The target is the sulfurtransferase complex subunit TusB from Endozoicomonas.

Target sequence: MKTLHTINKTGQPFENCLRSVAEGDTILLIEDGVYGLLVGKRQLETIRSTCKLIAMNQDLKARGIHAPDDCLAINYEQFVEQSLEHDKVISWF

Starting minibinder: GVSLEEAARDVIRFIREIFKDEKKSELAAELLVGAALGLNARRRGSKDKSPYEVTREDRLRFFRYFRKNKERFREKLPLKFFPSPDGVYFLLAN

This is the structural model for those sequences.
Amino acid sequence: MKTLHTINKTGQPFENCLRSVAEGDTILLIEDGVYGLLVGKRQLETIRSTCKLIAMNQDLKARGIHAPDDCLAINYEQFVEQSLEHDKVISWF
Amino acid sequence: GVSLEEAARDVIRFIREIFKDEKKSELAAELLVGAALGLNARRRGSKDKSPYEVTREDRLRFFRYFRKNKERFREKLPLKFFPSPDGVYFLLAN
Repeated sequence: MKTLHTINKTGQPFENCLRSVAEGDTILLIEDGVYGLLVGKRQLETIRSTCKLIAMNQDLKARGIHAPDDCLAINYEQFVEQSLEHDKVISWF
Repeated sequence: GVSLEEAARDVIRFIREIFKDEKKSELAAELLVGAALGLNARRRGSKDKSPYEVTREDRLRFFRYFRKNKERFREKLPLKFFPSPDGVYFLLAN
């Protein structure tokens, strides 16, 4: 079973999600959740061997954040495709 | 009825059409994706349901609503929100 986790802010939802991810899951950062690439950088590095990390390109651009090499910036079509490729989708907010 | 996969392909097709109209494409696509992933609890004002499992039925309900209302998504920018019985989200109201 693979779960797509969407995170729309930092703080408690971000922390809770990272404690819940399982091997093979995907974390998708959206909206203010993309600030997790800055304020949660070390936490994301810790879980990267466990799960895939992606972020919405429009949210990155709106906030002036550059995705690191190990974070794929995705568009709207890819977002829909990701939701279909996973067995479950969990929204953290 | 229409399967989730068929409904999702219709959303993708609409997003591709919107990209030909750049200003509308960003706003409408952002609304569609957020709504498709079932942020209903957040938009209904219930903040006590995080984390929220977005069910296949949540996604299907939104994609069906979207298919029936495509013209409303095309007509006006800047719309901050779409009122809907079951699935409208304020993805654009940050």

All structures and binding outcomes here come from computation, not measurement.

The first mutant carries Ser50→Glu in a binder loop, where serine packs against target Phe93 and hydrogen-bonds to its backbone. The change is predicted to be damaging. No reliable pose emerges, perhaps because a negative charge is unwelcome at this end of the target chain.

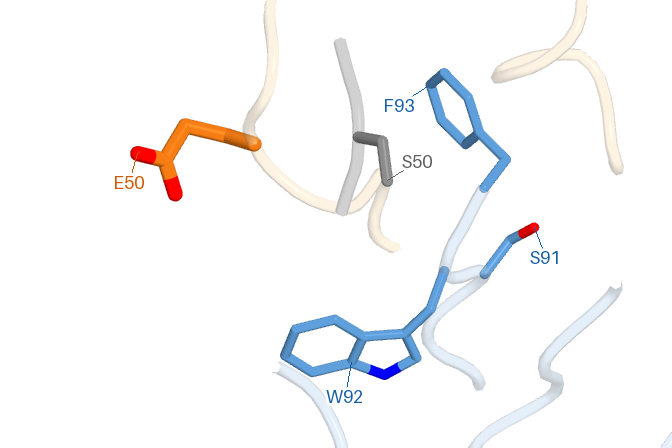
Ser50→Glu beside target Ser91, Trp92 and Phe93, with the old side chain gray, the new one orange and target residues blue. The close-ups each come from a single predicted structure, whose polar contacts are dashed; only those that persist from model to model count as bonds in the text.

Glu53→Asp shortens a binder strand residue that grazes target Lys88, Val89 and Ile90. This is predicted to destabilize the complex, and the binder cannot be placed confidently. Aspartate's poor strand propensity may be responsible.

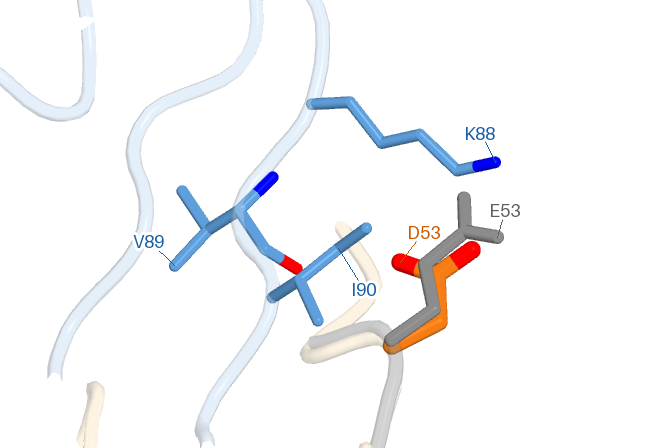
Glu53→Asp with target Lys88, Val89 and Ile90.

Arg9→Lys alters a position in the binder's first helix with no persistent target contact. It is predicted to be tolerated. Lysine keeps the charge and likewise finds no lasting partner, and the starting sequence remains the working design.

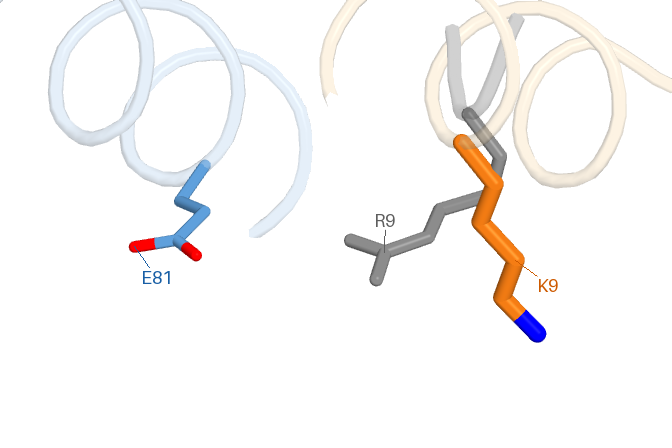
Arg9→Lys with target Glu81.

Glu26→Gln and Glu30→Lys come together in the binder's second helix, where Glu26 brushes target Tyr76 and Glu30 lies near the like-charged target Asp59. The pair is predicted to be advantageous and enters the working design. Gln26 hydrogen-bonds to target Gln58 and the Tyr76 backbone and rests against Asn75, while Lys30 lies against Tyr76. Relieved repulsion and new hydrogen bonds plausibly contribute, though the two changes cannot be separated.

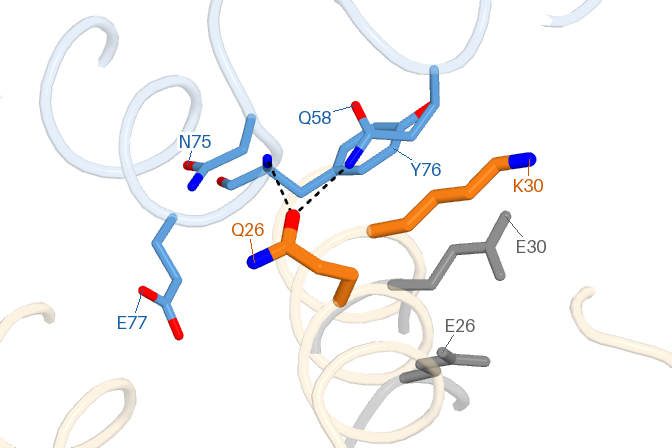
Glu26→Gln and Glu30→Lys with target Gln58, Asn75, Tyr76 and Glu77, the old binder superposed on the new pose.

Arg42→Lys, in the binder's third helix, is combined with Ser50→Gly; both original residues contact target Phe93. Predicted stability is essentially unchanged, and neither change is kept. Lys42 has no regular contact and Gly50 only skims Phe93, so the original contacts seem dispensable. The earlier Glu50 result thus more likely reflects what glutamate adds than what serine provides.

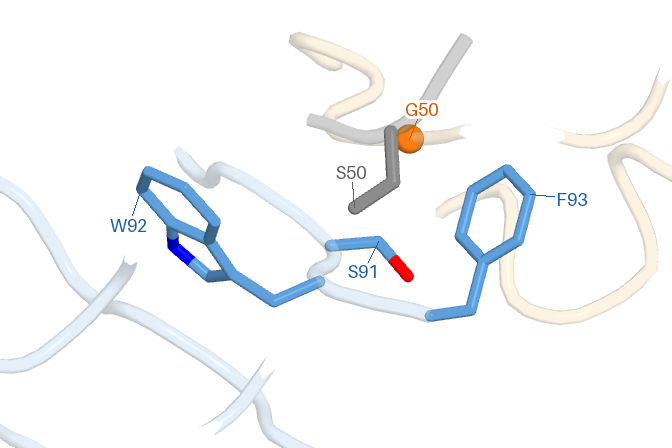
Ser50→Gly with target Ser91, Trp92 and Phe93.

Lys30→Met and Arg42→Trp replace binder residues lying against target Tyr76 and Phe93, respectively. The mutant is predicted to be severely damaging and yields no dependable pose. Losing positive charge near target Asp59 and Glu31 could explain this, as could tryptophan's bulk.

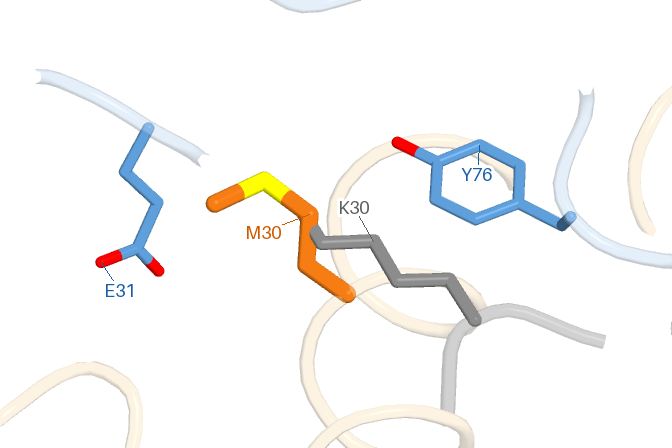
Lys30→Met with target Glu31 and Tyr76.

Binder Pro51, a loop residue resting on target Ile90 and Trp92, is the site of Pro51→Glu. The change is predicted to destabilize the complex greatly, leaving its geometry uncertain. A carboxylate probably suits these hydrophobic neighbors poorly.

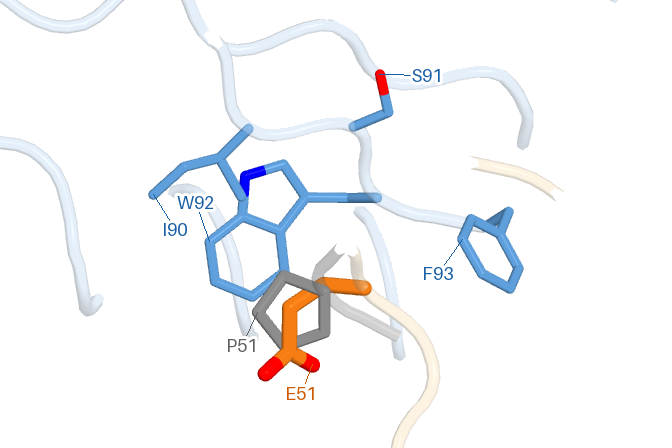
Pro51→Glu with target Ile90, Ser91, Trp92 and Phe93.

Gln26→Thr accompanies Leu39→Asn. Binder Gln26 engages target Gln58, Asn75 and Tyr76, while Leu39, in the third helix, lightly touches target Thr6 and Ser91. The pair is predicted to be tolerated but is not adopted. Thr26 rests against target Gln58 without hydrogen bonding, and Asn39 stays peripheral. Binder Lys30 gains a salt bridge to target Asp59, which may offset the loss.

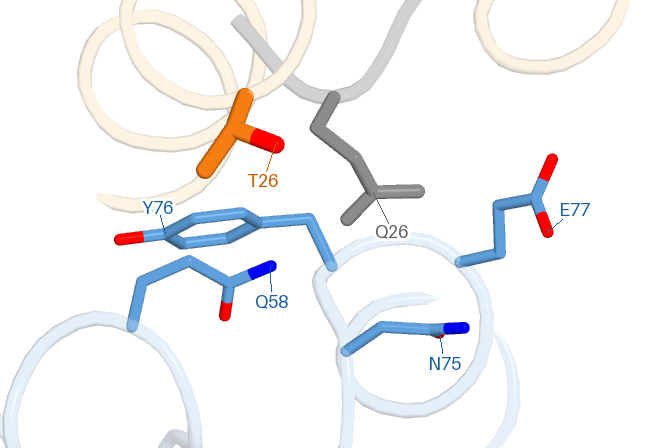
Gln26→Thr with target Gln58, Asn75, Tyr76 and Glu77.

Glu5→Tyr and Ser25→Lys affect the binder's first and second helices, where Glu5 contacts target Leu84 and Ser25 hydrogen-bonds to target Glu77. Together they are predicted to be damaging, and no convincing pose results. Either larger side chain might crowd the interface, but the cause is unresolved.

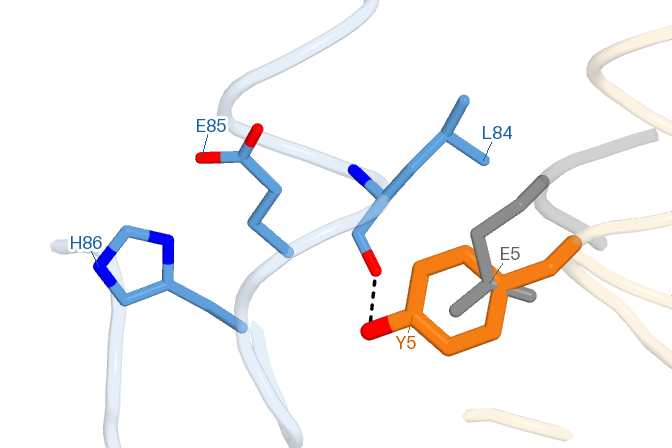
Glu5→Tyr with target Leu84, Glu85 and His86.

Leu37→Asn is paired with Arg56→Glu. Binder Leu37, in the second helix, packs against target Phe79 and Ser83; Arg56, in the fourth, grazes target Leu84 and Asp87. The combination is predicted to destabilize the complex. Without a trustworthy pose, lost hydrophobic packing and repulsion from Asp87 both remain possible explanations.

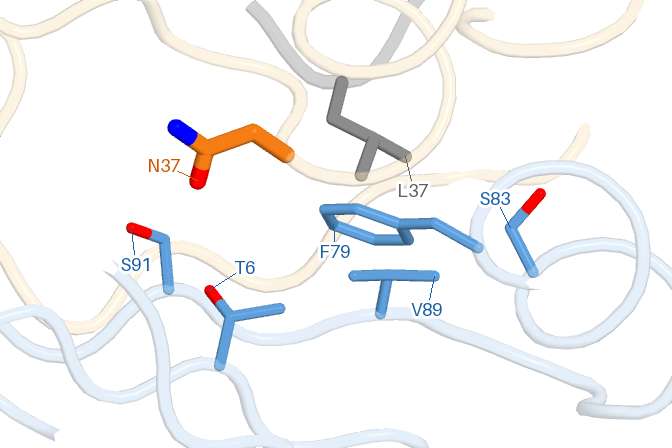
Leu37→Asn with target Thr6, Phe79, Ser83, Val89 and Ser91, the mutant superposed on the earlier design's pose.

Tyr52→Val and Glu53→Val alter the binder strand. Tyr52 pairs backbone to backbone with target Ser91 and contacts Phe93, while Glu53 lies against target Lys88 and Ile90. The mutant is predicted to be highly advantageous and becomes the working design. Val52 preserves the tyrosine's contacts, Val53 sits on Ile90, and binder Ser50 releases Phe93. With little new contact, the gain may come from valine's preference for strands, consistent with the Asp53 result, although neither valine is tested alone.

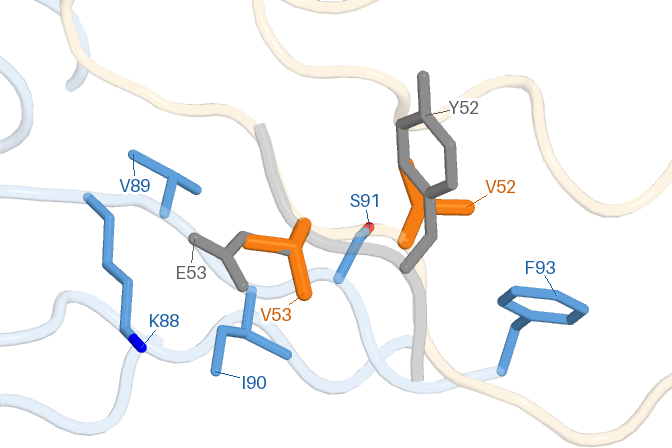
Tyr52→Val and Glu53→Val with target Lys88, Val89, Ile90, Ser91 and Phe93.

Arg42→Glu reverses the charge of a binder residue touching target Phe93. The predicted damage is large. Glu42 holds no stable contact, and binder Gln26 loses its hold on target Asn75 and Tyr76. Because arginine here can form a salt bridge with target Glu31 and the Lys42 mutant is tolerated, positive charge is probably what matters.

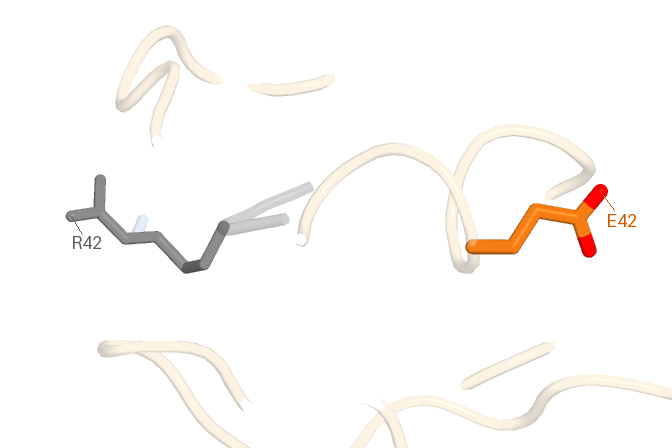
Arg42→Glu, with the old binder superposed on the new pose and no target residue near enough to draw.

Ala29→Gly removes a methyl group in the binder's second helix that sits against target Tyr76. This is predicted to destabilize the complex markedly. Gly29 scarcely reaches Tyr76, and contacts along the binder's first helix rearrange. Glycine likely costs both packing and helix stability.

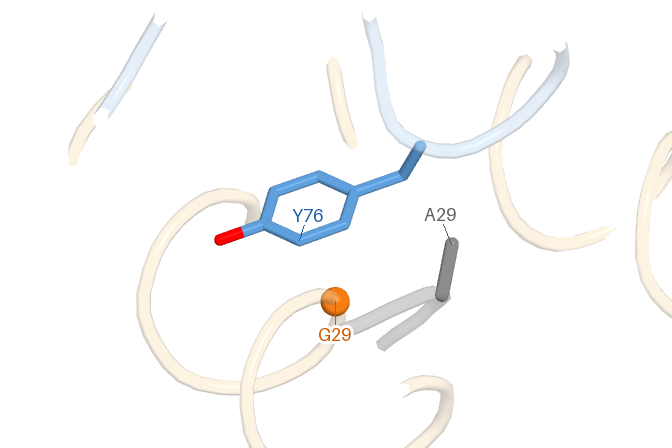
Ala29→Gly with target Tyr76.

Ala29→Phe puts an aromatic ring at the same position, facing target Tyr76. The change is predicted to stabilize the complex and joins the working design. Phe29 covers target Tyr76 and Glu77, binder Val33 reaches target Val80, and binder Arg56 pairs with the backbone of target Asp87, although binder Glu5 and Arg9 lose contacts. The order of glycine, alanine and phenylalanine suggests that this site rewards nonpolar surface.

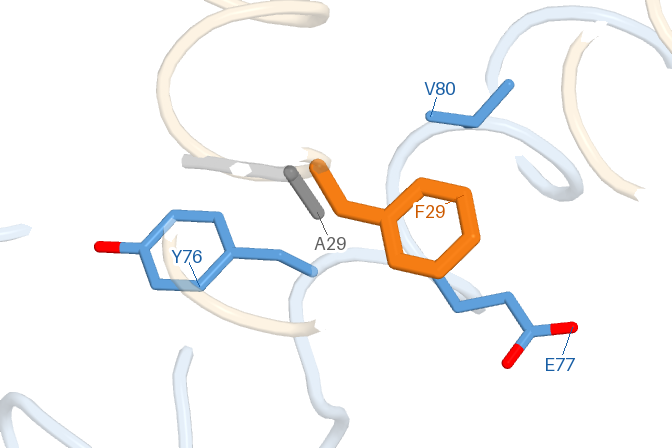
Ala29→Phe with target Tyr76, Glu77 and Val80.

Pro51→Ser revisits the binder loop residue lying on target Ile90 and Trp92. It is predicted to be tolerated, and proline stays. Ser51 retains only the Trp92 contact, while binder Ser50 gains backbone pairing with target Phe93. Proline therefore appears replaceable, pointing to charge or size as the problem with Glu51.

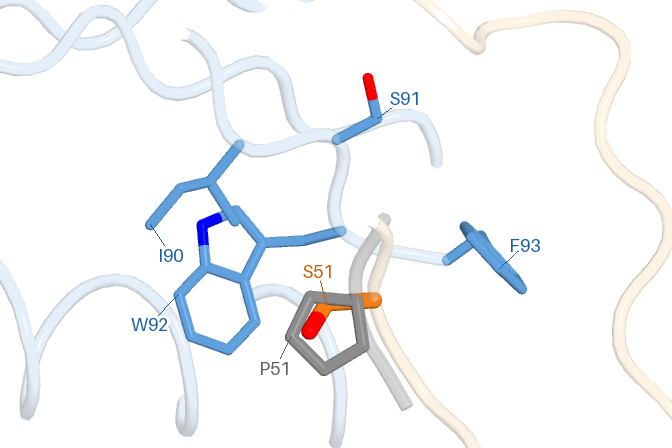
Pro51→Ser with target Ile90, Ser91, Trp92 and Phe93.

Val54→Thr and Phe81→Pro change a binder strand residue paired with the backbone of target Val89 and a binder loop residue with no consistent target contact. The predicted effect is neutral, and neither is retained. Thr54, also β-branched, maintains the pairing, and Pro81 makes no lasting contact.

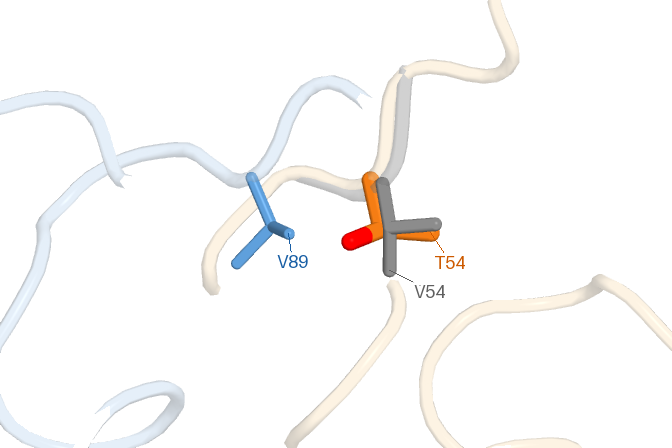
Val54→Thr with target Val89.

The best design carries Glu26→Gln, Ala29→Phe, Glu30→Lys, Tyr52→Val and Glu53→Val, and is predicted to form a much more stable complex than the starting binder.

Final sequence: GVSLEEAARDVIRFIREIFKDEKKSQLAFKLLVGAALGLNARRRGSKDKSPVVVTREDRLRFFRYFRKNKERFREKLPLKFFPSPDGVYFLLAN

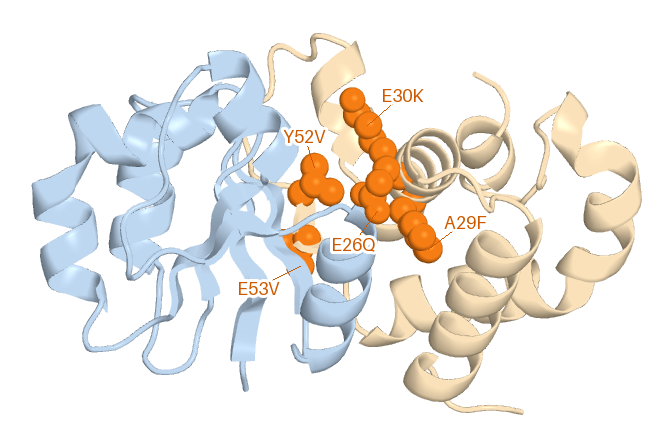
The final complex, with the target pale blue, the binder pale orange and side chains that differ from the start as orange spheres.

The predictions favor a binder that pairs with the target's C-terminal strand and covers the adjacent helix. Binder positions 52 to 54 suit β-branched residues, with backbone hydrogen bonds to target Val89 and Ser91 and nonpolar contact with Ile90 and Phe93. Against the target helix, a large hydrophobic residue at binder position 29 is favored over Tyr76. Binder Leu4, Ala8, Ile12, Val33 and Leu37 supply further packing across target Phe79, Val80 and Leu84, and binder Arg16 forms a salt bridge with target Glu77.

Around this core, the predictions favor a neutral polar residue at binder position 26 and positive charge at 30 and 42, near target Asp59 and Glu31. They disfavor glutamate at binder positions 42, 50 and 51, aspartate at 53 and glycine at 29.